The target is a TlpA family protein disulfide reductase from Gammaproteobacteria. Its site is built mostly from loops, with a few helical residues, and mixes aromatic and aliphatic side chains with charged ones.

Target sequence: MNKRQFLKCNIAAAACGAGLTALSPSALGQSGKKYGIEGQPAPEIKLDYWIDQHGEPTSFSVVESRGKWVFLKCFQNWCPGCHSSGFPTLKAFAEEFHDNPKVAIAGIQTVFEGYRSNTLEDVRKLQQRYELPIIMGHDPGDEKEHLPPITMLNYRTGGTPWLILINPEGQVVFNDFHVNREKLIEFVKEQVT

Starting minibinder, 63 residues: MTEEEEIKEATKIAKSLIRHFGLTPEEFYEQDAAAMGYGKSQSAYILMKKYDKEEFVEHFNSL

Co-folded model of the target and the binder:
Amino acid sequence: MNKRQFLKCNIAAAACGAGLTALSPSALGQSGKKYGIEGQPAPEIKLDYWIDQHGEPTSFSVVESRGKWVFLKCFQNWCPGCHSSGFPTLKAFAEEFHDNPKVAIAGIQTVFEGYRSNTLEDVRKLQQRYELPIIMGHDPGDEKEHLPPITMLNYRTGGTPWLILINPEGQVVFNDFHVNREKLIEFVKEQVT
Amino acid sequence: MTEEEEIKEATKIAKSLIRHFGLTPEEFYEQDAAAMGYGKSQSAYILMKKYDKEEFVEHFNSL
């Protein structure tokens, strides 16, 4: 898939708005969009728990990843679509790009339900199970205070699986439950090769 | 967990999501139904197995 085909099919408003003023698209467009923040600046994700590909403590910053394409995949251990589609997509993307200095990748467990089945320990188990050579985080929300995970709040994620593509300028150019994996990889490869 | 307990928990989660996104129950139903088996929320799935759209809307409007 070439750049124009991918943009026409999957990324429209965000790419066009990248050069706009300091006004956030989220302030202007929130009434017309139910999930996601396409065309808006990607917020930071502050989590207490990040692990590298070896399961060792690390850090990850969306804001510090400017200059790179950033691919984020939100999941929950109990989520059937995460296992059947989400992790295979993340694995394929990571195999192409985990060693590319122009691309940053993270998987994030965004816990908004099933709190006993979406635990911090599951993040490492899933990383090992799917052989994911990437940073992964745990975003537990707050069950008692009825607060969604911070990623879900700030990115308006619709649930899981959810994917987010951020351009080097820090704008969310695509977010949805599903993507054509082949077209996504072709698009990003053209941008970073 | 019993069906009654599952419905009660799923209702709490869905109500929180509907509120957080500023949606109507109908809008929430329509957006989740479009997930087409990719599973955007197990809580929504549990409720949609029990309720059709009109029943879903009535369920949340009665809370």
């Amino acid at each position: 898939m070439n750049k124009r085909q991918f943009l026409k099919c999957n990324i429209a408003a965000a790419a066009c708005g990248a050069g706009l003023t300091a006004l956030s698209p989220s302030a202007l467009g929130q009434s017309g969009k139910k999930y996601g923040i396409e065309g808006q600046p990607a917020p930071e994700i502050k989590l207490d728990y990040w692990i590298d590909q070896h399961g060792e403590p690390t850090s990850f910053s969306v804001v510090e990843s400017r200059g790179k394409w950033v691919f984020l995949k939100c999941f929950q251990n109990w989520c059937p679509g995460c296992h059947s589609s989400g992790f295979p997509t993340l694995k394929a993307f990571a195999e192409e790009f985990h060693d590319n200095p122009k691309v940053a990748i993270a998987g994030i467990q965004t816990v908004f339900e099933g709190y006993r089945s979406n635990t911090l320990e599951d993040v490492r188990k899933l990383q090992q199970r799917y052989e994911l050579p990437i940073i992964m985080g745990h975003d537990p929300g707050d069950e008692k205070e009825h607060l969604p995970p911070i990623t879900m709040l700030n990115y308006r994620t619709g649930g899981t699986p959810w994917l987010i593509l951020i351009n080097p300028e820090g704008q969310v150019v695509f977010n949805d439950f599903h993507v054509n994996r082949e077209k996504l990889i072709e698009f990003v490869k053209e941008q970073v090769t | 967990m019993t069906e009654e307990e599952e419905i009660k928990e799923a209702t709490k989660i869905a109500k929180s999501l509907i509120r957080h996104f500023g949606l109507t129950p109908e809008e929430f139903y329509e957006q989740d139904a479009a997930a087409m088996g990719y599973g955007k929320s197990q809580s929504a799935y549990i409720l949609m197995k029990k309720y059709d759209k009109e029943e879903f809307v009535e369920h949340f409007n009665s809370l």

The binder's first helix lies against target Phe112, Pro148, Met152 and Leu153, and its second meets target Lys34 and Tyr35. The following loop and the start of the third helix reach target Trp78, Glu113, Thr160 and Phe177. All structures and binding outcomes here are computed, not measured. Each step makes substitutions in the reference, meaning the best design so far.

Binder Lys40 touches target Tyr35, Gly158, Thr160 and Phe177, while binder Gln42 touches target Trp78 and Glu113. Do K40L and Q42T make a better or a worse binder? A worse one, by prediction. The variant has no reliable pose, so neither substitution can be singled out.

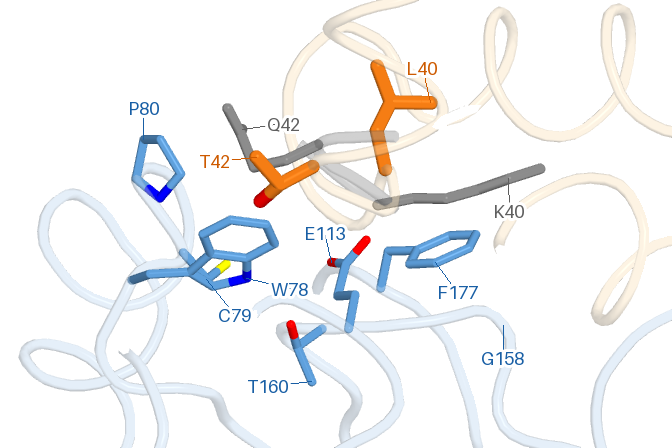
K40L and Q42T, with old side chains in gray, new ones in orange, and target residues including Trp78, Glu113 and Phe177 in blue. Only one of the repeated predictions is pictured each time, with dashes for its possible hydrogen bonds; the discussion ignores those that don't recur across predictions.

Leu17, on the binder's first helix, rests against target Phe112 and Met152. Does L17E make the association less stable? Yes, the modelled association is far less stable. No dependable pose emerges, but burying a carboxylate against these nonpolar side chains is probably costly.

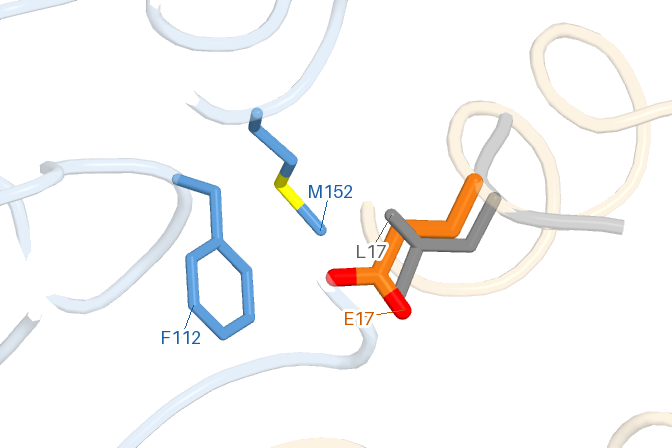
L17E beside target Phe112 and Met152.

The next step changes that same leucine with L17F, and binder Gln42, next to target Trp78, with Q42Y. Has binding improved over the reference? No, predicted binding has declined. The binder's placement is uncertain; either ring may be too bulky for its position.

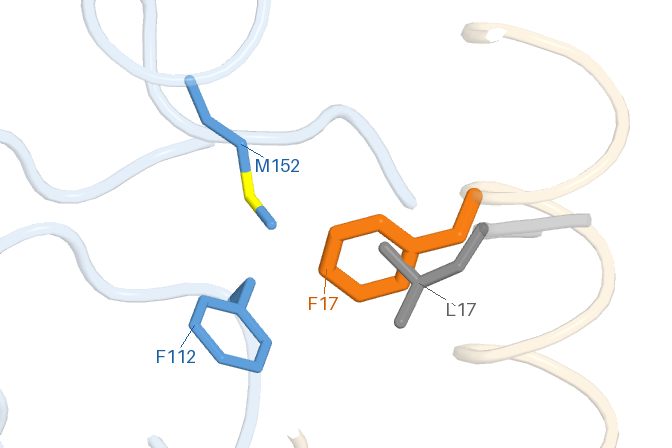
L17F with target Phe112 and Met152.

Phe28, on the binder's second helix, only grazes target Tyr35. Is F28A harmful or helpful to the complex? Harmful, in the computation. The pose is unresolved, and so slight a contact explains little. The ring may instead support the binder's own fold.

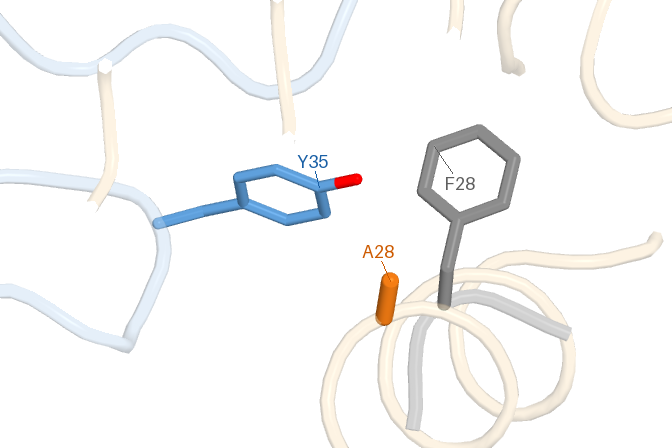
F28A near target Tyr35.

Binder Lys40 hydrogen-bonds to target Tyr35, and binder Gln42 leans on target Trp78. Would a variant with K40M and Q42H be preferred for engaging the target? No, the reference is predicted to bind far better. Methionine loses the lysine's charge and histidine stiffens position 42, but without a trustworthy pose the cause stays open.

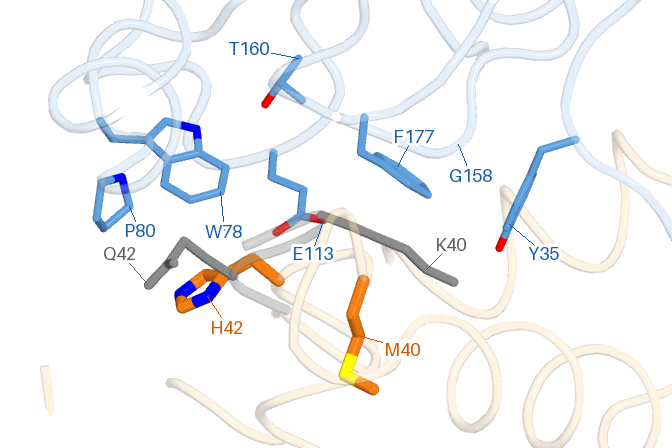
K40M and Q42H among target Tyr35, Trp78, Glu113 and Phe177.

Binder Gln31 lies against target Lys34 and Tyr35, and binder Lys40 shares that tyrosine. Do Q31Y and K40M give a better or a worse binder? The prediction is a worse binder. No clear pose appears. Since K40M again has a partner, its own effect is unknown.

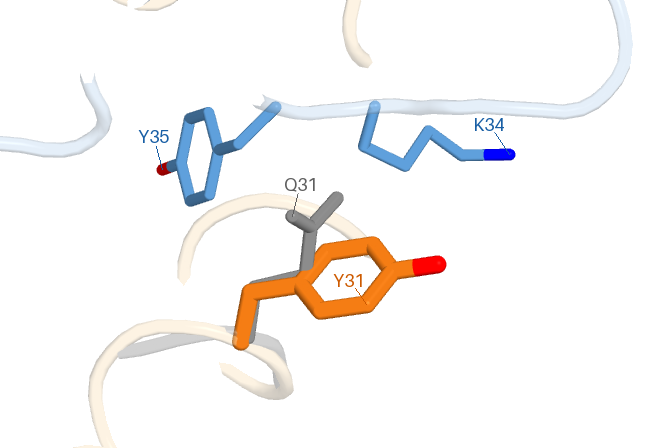
Q31Y near target Lys34 and Tyr35, with the variant laid onto the earlier design's pose.

Gly39, in the binder's loop, brushes target Cys79, Thr160 and Pro161, while binder Ser43 hydrogen-bonds to target Glu113 through both backbone and side chain. Do G39L and S43H destabilize the association? Yes, its computed stability falls sharply. The variant cannot be placed with confidence. Leucine may crowd the loop, and histidine may be unable to replace the serine hydroxyl.

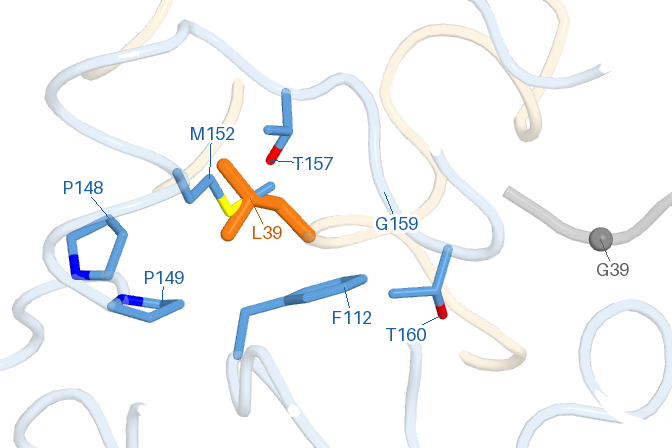
G39L laid onto the earlier design's pose, near target Phe112, Met152 and Thr160.

Binder Phe21 nestles against target Met152 and Arg156, and its backbone hydrogen-bonds to that arginine. Does F21Y improve on the reference? No, binding is expected to decline. There is no firm pose to inspect, but the only addition is a hydroxyl, which may lack room or a polar partner.

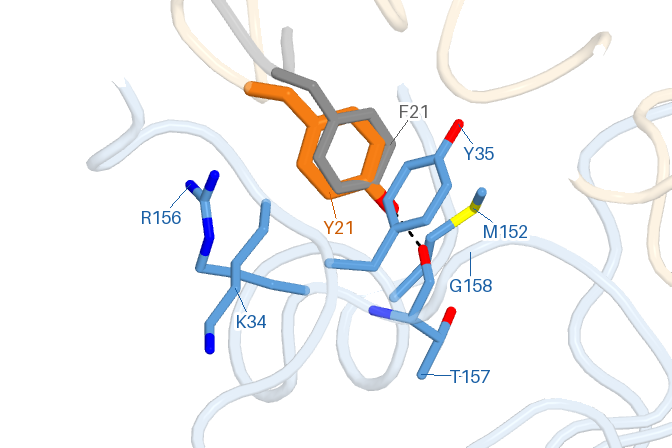
F21Y with target Tyr35, Met152 and Arg156.

Binder Glu27 forms a salt bridge with target Lys34, and binder Ser41 touches target Phe112 while hydrogen-bonding to target Glu113. Are E27D and S41T helpful or harmful together? Harmful, as modelled. The new contacts are uncertain. Aspartate might fall short of the lysine, or threonine's extra methyl might crowd its neighbors.

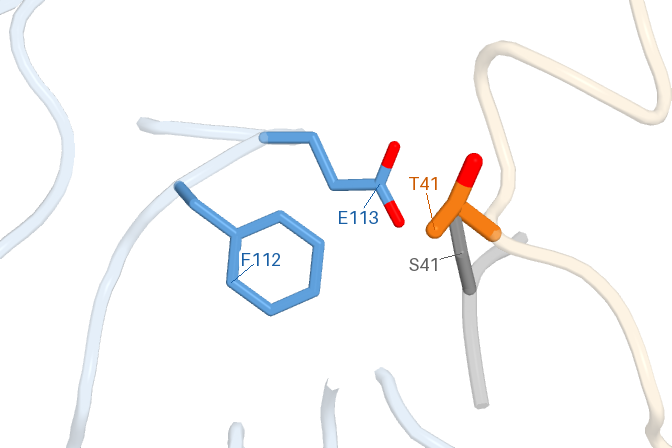
S41T beside target Phe112 and Glu113.

F21D replaces the binder ring beside target Met152 and Arg156, and Q42H replaces the amide beside target Trp78. Would this variant be preferred? No, the reference has far better predicted binding. No convincing pose is found. A charge on the nonpolar patch is a plausible cause, though the histidine may contribute.

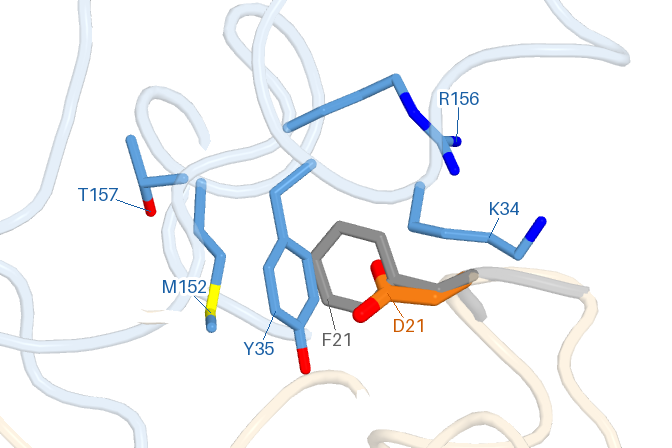
F21D laid onto the earlier design's pose, near target Tyr35, Met152 and Arg156.

The reference is still the starting design, whose loop residue Tyr38 rests on target His178. Does Y38K make it a better or a worse binder? A better binder, by prediction, and Y38K is carried forward. Lys38 keeps the contact with target His178, and binder Gln31 gains a hydrogen bond to the backbone of target Lys34. A flexible side chain may let the binder settle more comfortably, although the local contact alone does not explain the gain.

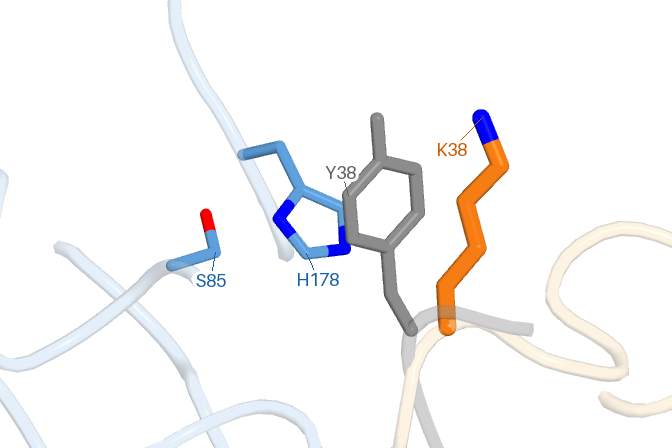
Y38K with target Ser85 and His178.

In this new reference, binder Gln31 touches target Lys34 and Tyr35 and hydrogen-bonds to their backbone, while binder Lys40 meets target Thr160 and Phe177. Do Q31E and K40Q make the association less stable? No, it is predicted to become far more stable, and both substitutions enter the reference.

Glu31 keeps the packing without those hydrogen bonds. Gln40 retains the backbone hydrogen bond with target Thr160 and the contact with target Phe177, which binder Lys38 now also reaches. Glutamate may suit the positive charge of target Lys34, though no salt bridge appears between them, and this step alone cannot divide the credit.

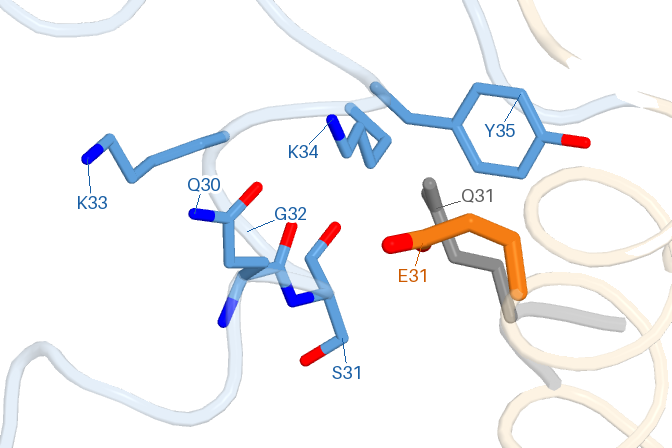
Q31E beside the target stretch from Gln30 to Tyr35.

Binder Gln40 now sits against target Thr160 and Phe177. Does restoring lysine with Q40K improve binding? No, modelled binding declines. Lys40 makes the same contacts, but the salt bridge from binder Glu27 to target Lys34 disappears. Glutamine is therefore favored in this background, perhaps through a small effect on how the whole binder sits.

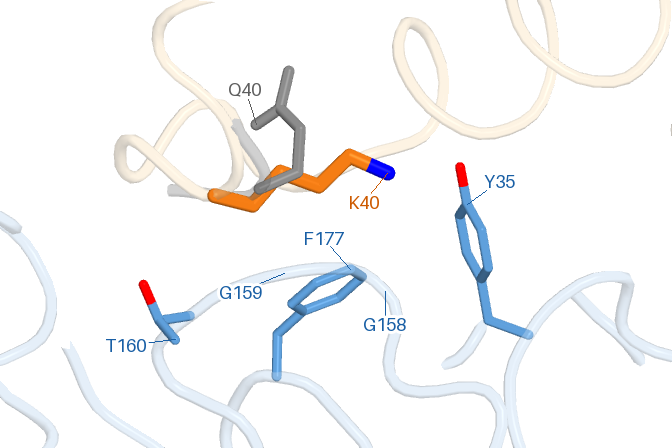
Q40K with target Tyr35, Gly158, Thr160 and Phe177.

Binder Gly39 lightly touches target Thr160 and Pro161, and its neighbor Gln40 lies on target Phe177. Is combining G39V with Q40K harmful or helpful? Harmful, the computation says. Val39 just reaches target Thr160, Lys40 keeps the glutamine's contacts, and binder Gln42 picks up target Pro80. However, binder Asp32 loses its hydrogen bond to target Tyr35, and binder Lys38 loses its contact with target Phe177 and its backbone hydrogen bond to target His178. These changes suggest a displaced loop.

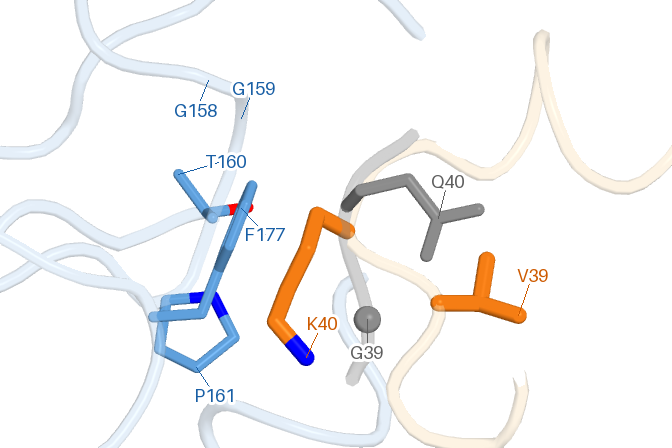
G39V and Q40K near target Thr160, Pro161 and Phe177.

D32N alters the binder aspartate that hydrogen-bonds to target Tyr35, and G39V alters the glycine skimming target Thr160 and Pro161. Would the pair be preferred over the reference? No, the reference is expected to bind far better. Neither new residue holds a steady target contact. Binder Ser16 leaves target His146, binder Ala35 leaves target Phe177, and binder Lys38 loses its backbone bond to target His178. Such scattered losses suggest that the binder shifts as a whole.

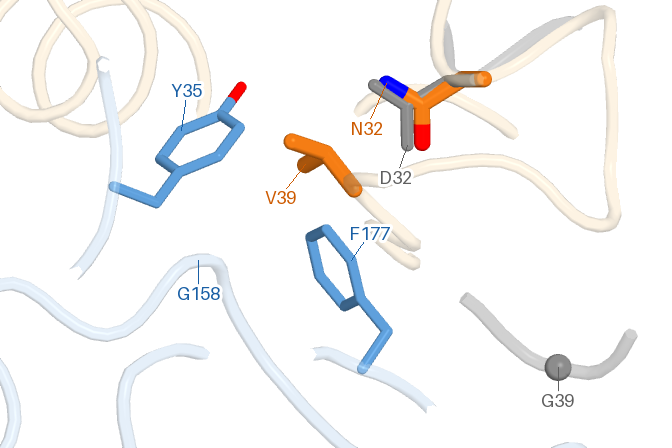
D32N and G39V near target Tyr35, Gly158 and Phe177, with the old binder laid onto the new pose.

Does G39V by itself, at that light contact with target Thr160 and Pro161, give a better or a worse binder? A far worse one, as predicted. Val39 only grazes target Cys79, Thr160 and Pro161. Farther away, binder Ser16 and Leu17 lose target His146 and Pro148 respectively, and the salt bridge from binder Glu27 to target Lys34 breaks. Glycine probably permits a backbone shape or close approach that a branched side chain cannot, so a residue with little contact can still matter greatly.

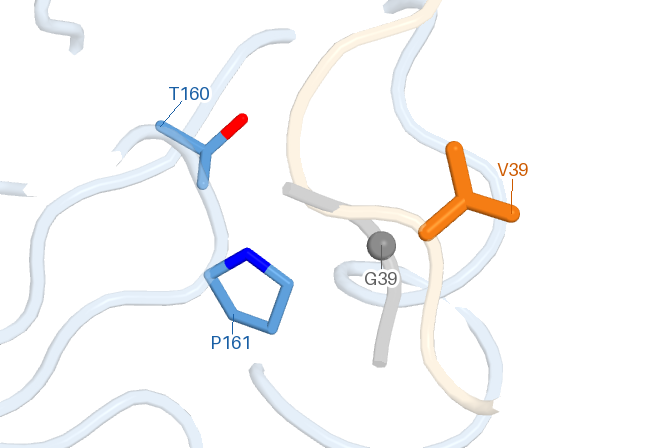
G39V beside target Thr160 and Pro161.

The reference retains binder Asp32, bonded to target Tyr35, and binder Gln40, against target Thr160 and Phe177. Do D32N and Q40K make the association less stable? No, the computed association is more stable, and both are kept.

Asn32 only brushes target Tyr35, while Lys40 lies against target Gly158, Trp162 and Phe177 and keeps the backbone bond with target Thr160. Binder Lys38 trades its links to target Phe177 and His178 for a backbone-to-backbone hydrogen bond with target Gly81. Binder Leu23 gains target Tyr35 and binder Gln42 gains target Pro80, although binder Leu17 loses target Pro148. Because Q40K alone is unfavorable, D32N makes the difference when lysine is present. Loosening the tie to target Tyr35 may let the loop reseat itself.

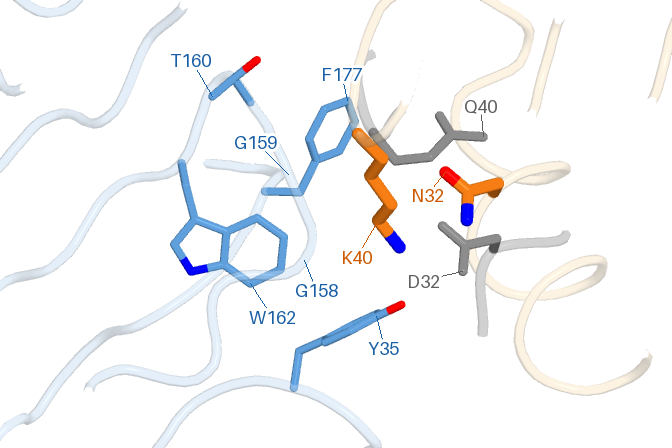
D32N and Q40K among target Tyr35, Gly158, Thr160, Trp162 and Phe177.

This design is the best overall, with far better predicted binding than the start. It carries Q31E, D32N and Y38K, and position 40 is back to its original lysine.

Final sequence: MTEEEEIKEATKIAKSLIRHFGLTPEEFYEENAAAMGKGKSQSAYILMKKYDKEEFVEHFNSL

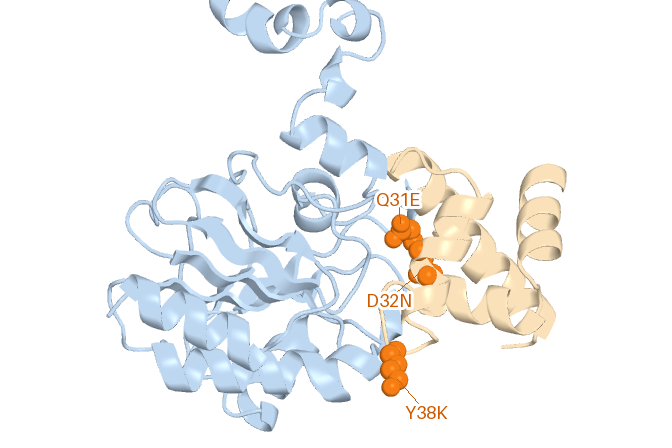
The final complex, with the target in pale blue, the binder in pale orange, and side chains that differ from the start as orange spheres.

Against this target, the predictions favor nonpolar side chains on the first helix: binder Leu17 against target Phe112 and Met152, and binder Phe21 against target Tyr35, Met152 and Arg156. Variants with an acid at either position fare far worse, and even an added hydroxyl at 21 is disfavored. Acids are better placed facing target Lys34, where binder Glu27 forms a salt bridge and Glu31 lies alongside.

In the binder's loop, the predictions favor lysine over tyrosine at 38, glycine rather than a branched residue at 39, and a backbone at 40 that pairs with target Thr160. Positions 32 and 40 are best chosen together, since glutamine is preferred with Asp32, while lysine with Asn32 does better still. The best design also keeps small hydroxyl side chains at binder Ser41 and Ser43 for target Glu113, and binder Gln42 against target Trp78 and Pro80. Replacing those residues, shortening Glu27 or making position 40 nonpolar appears only in unfavorable pairs of substitutions, so these are more tentative things to avoid.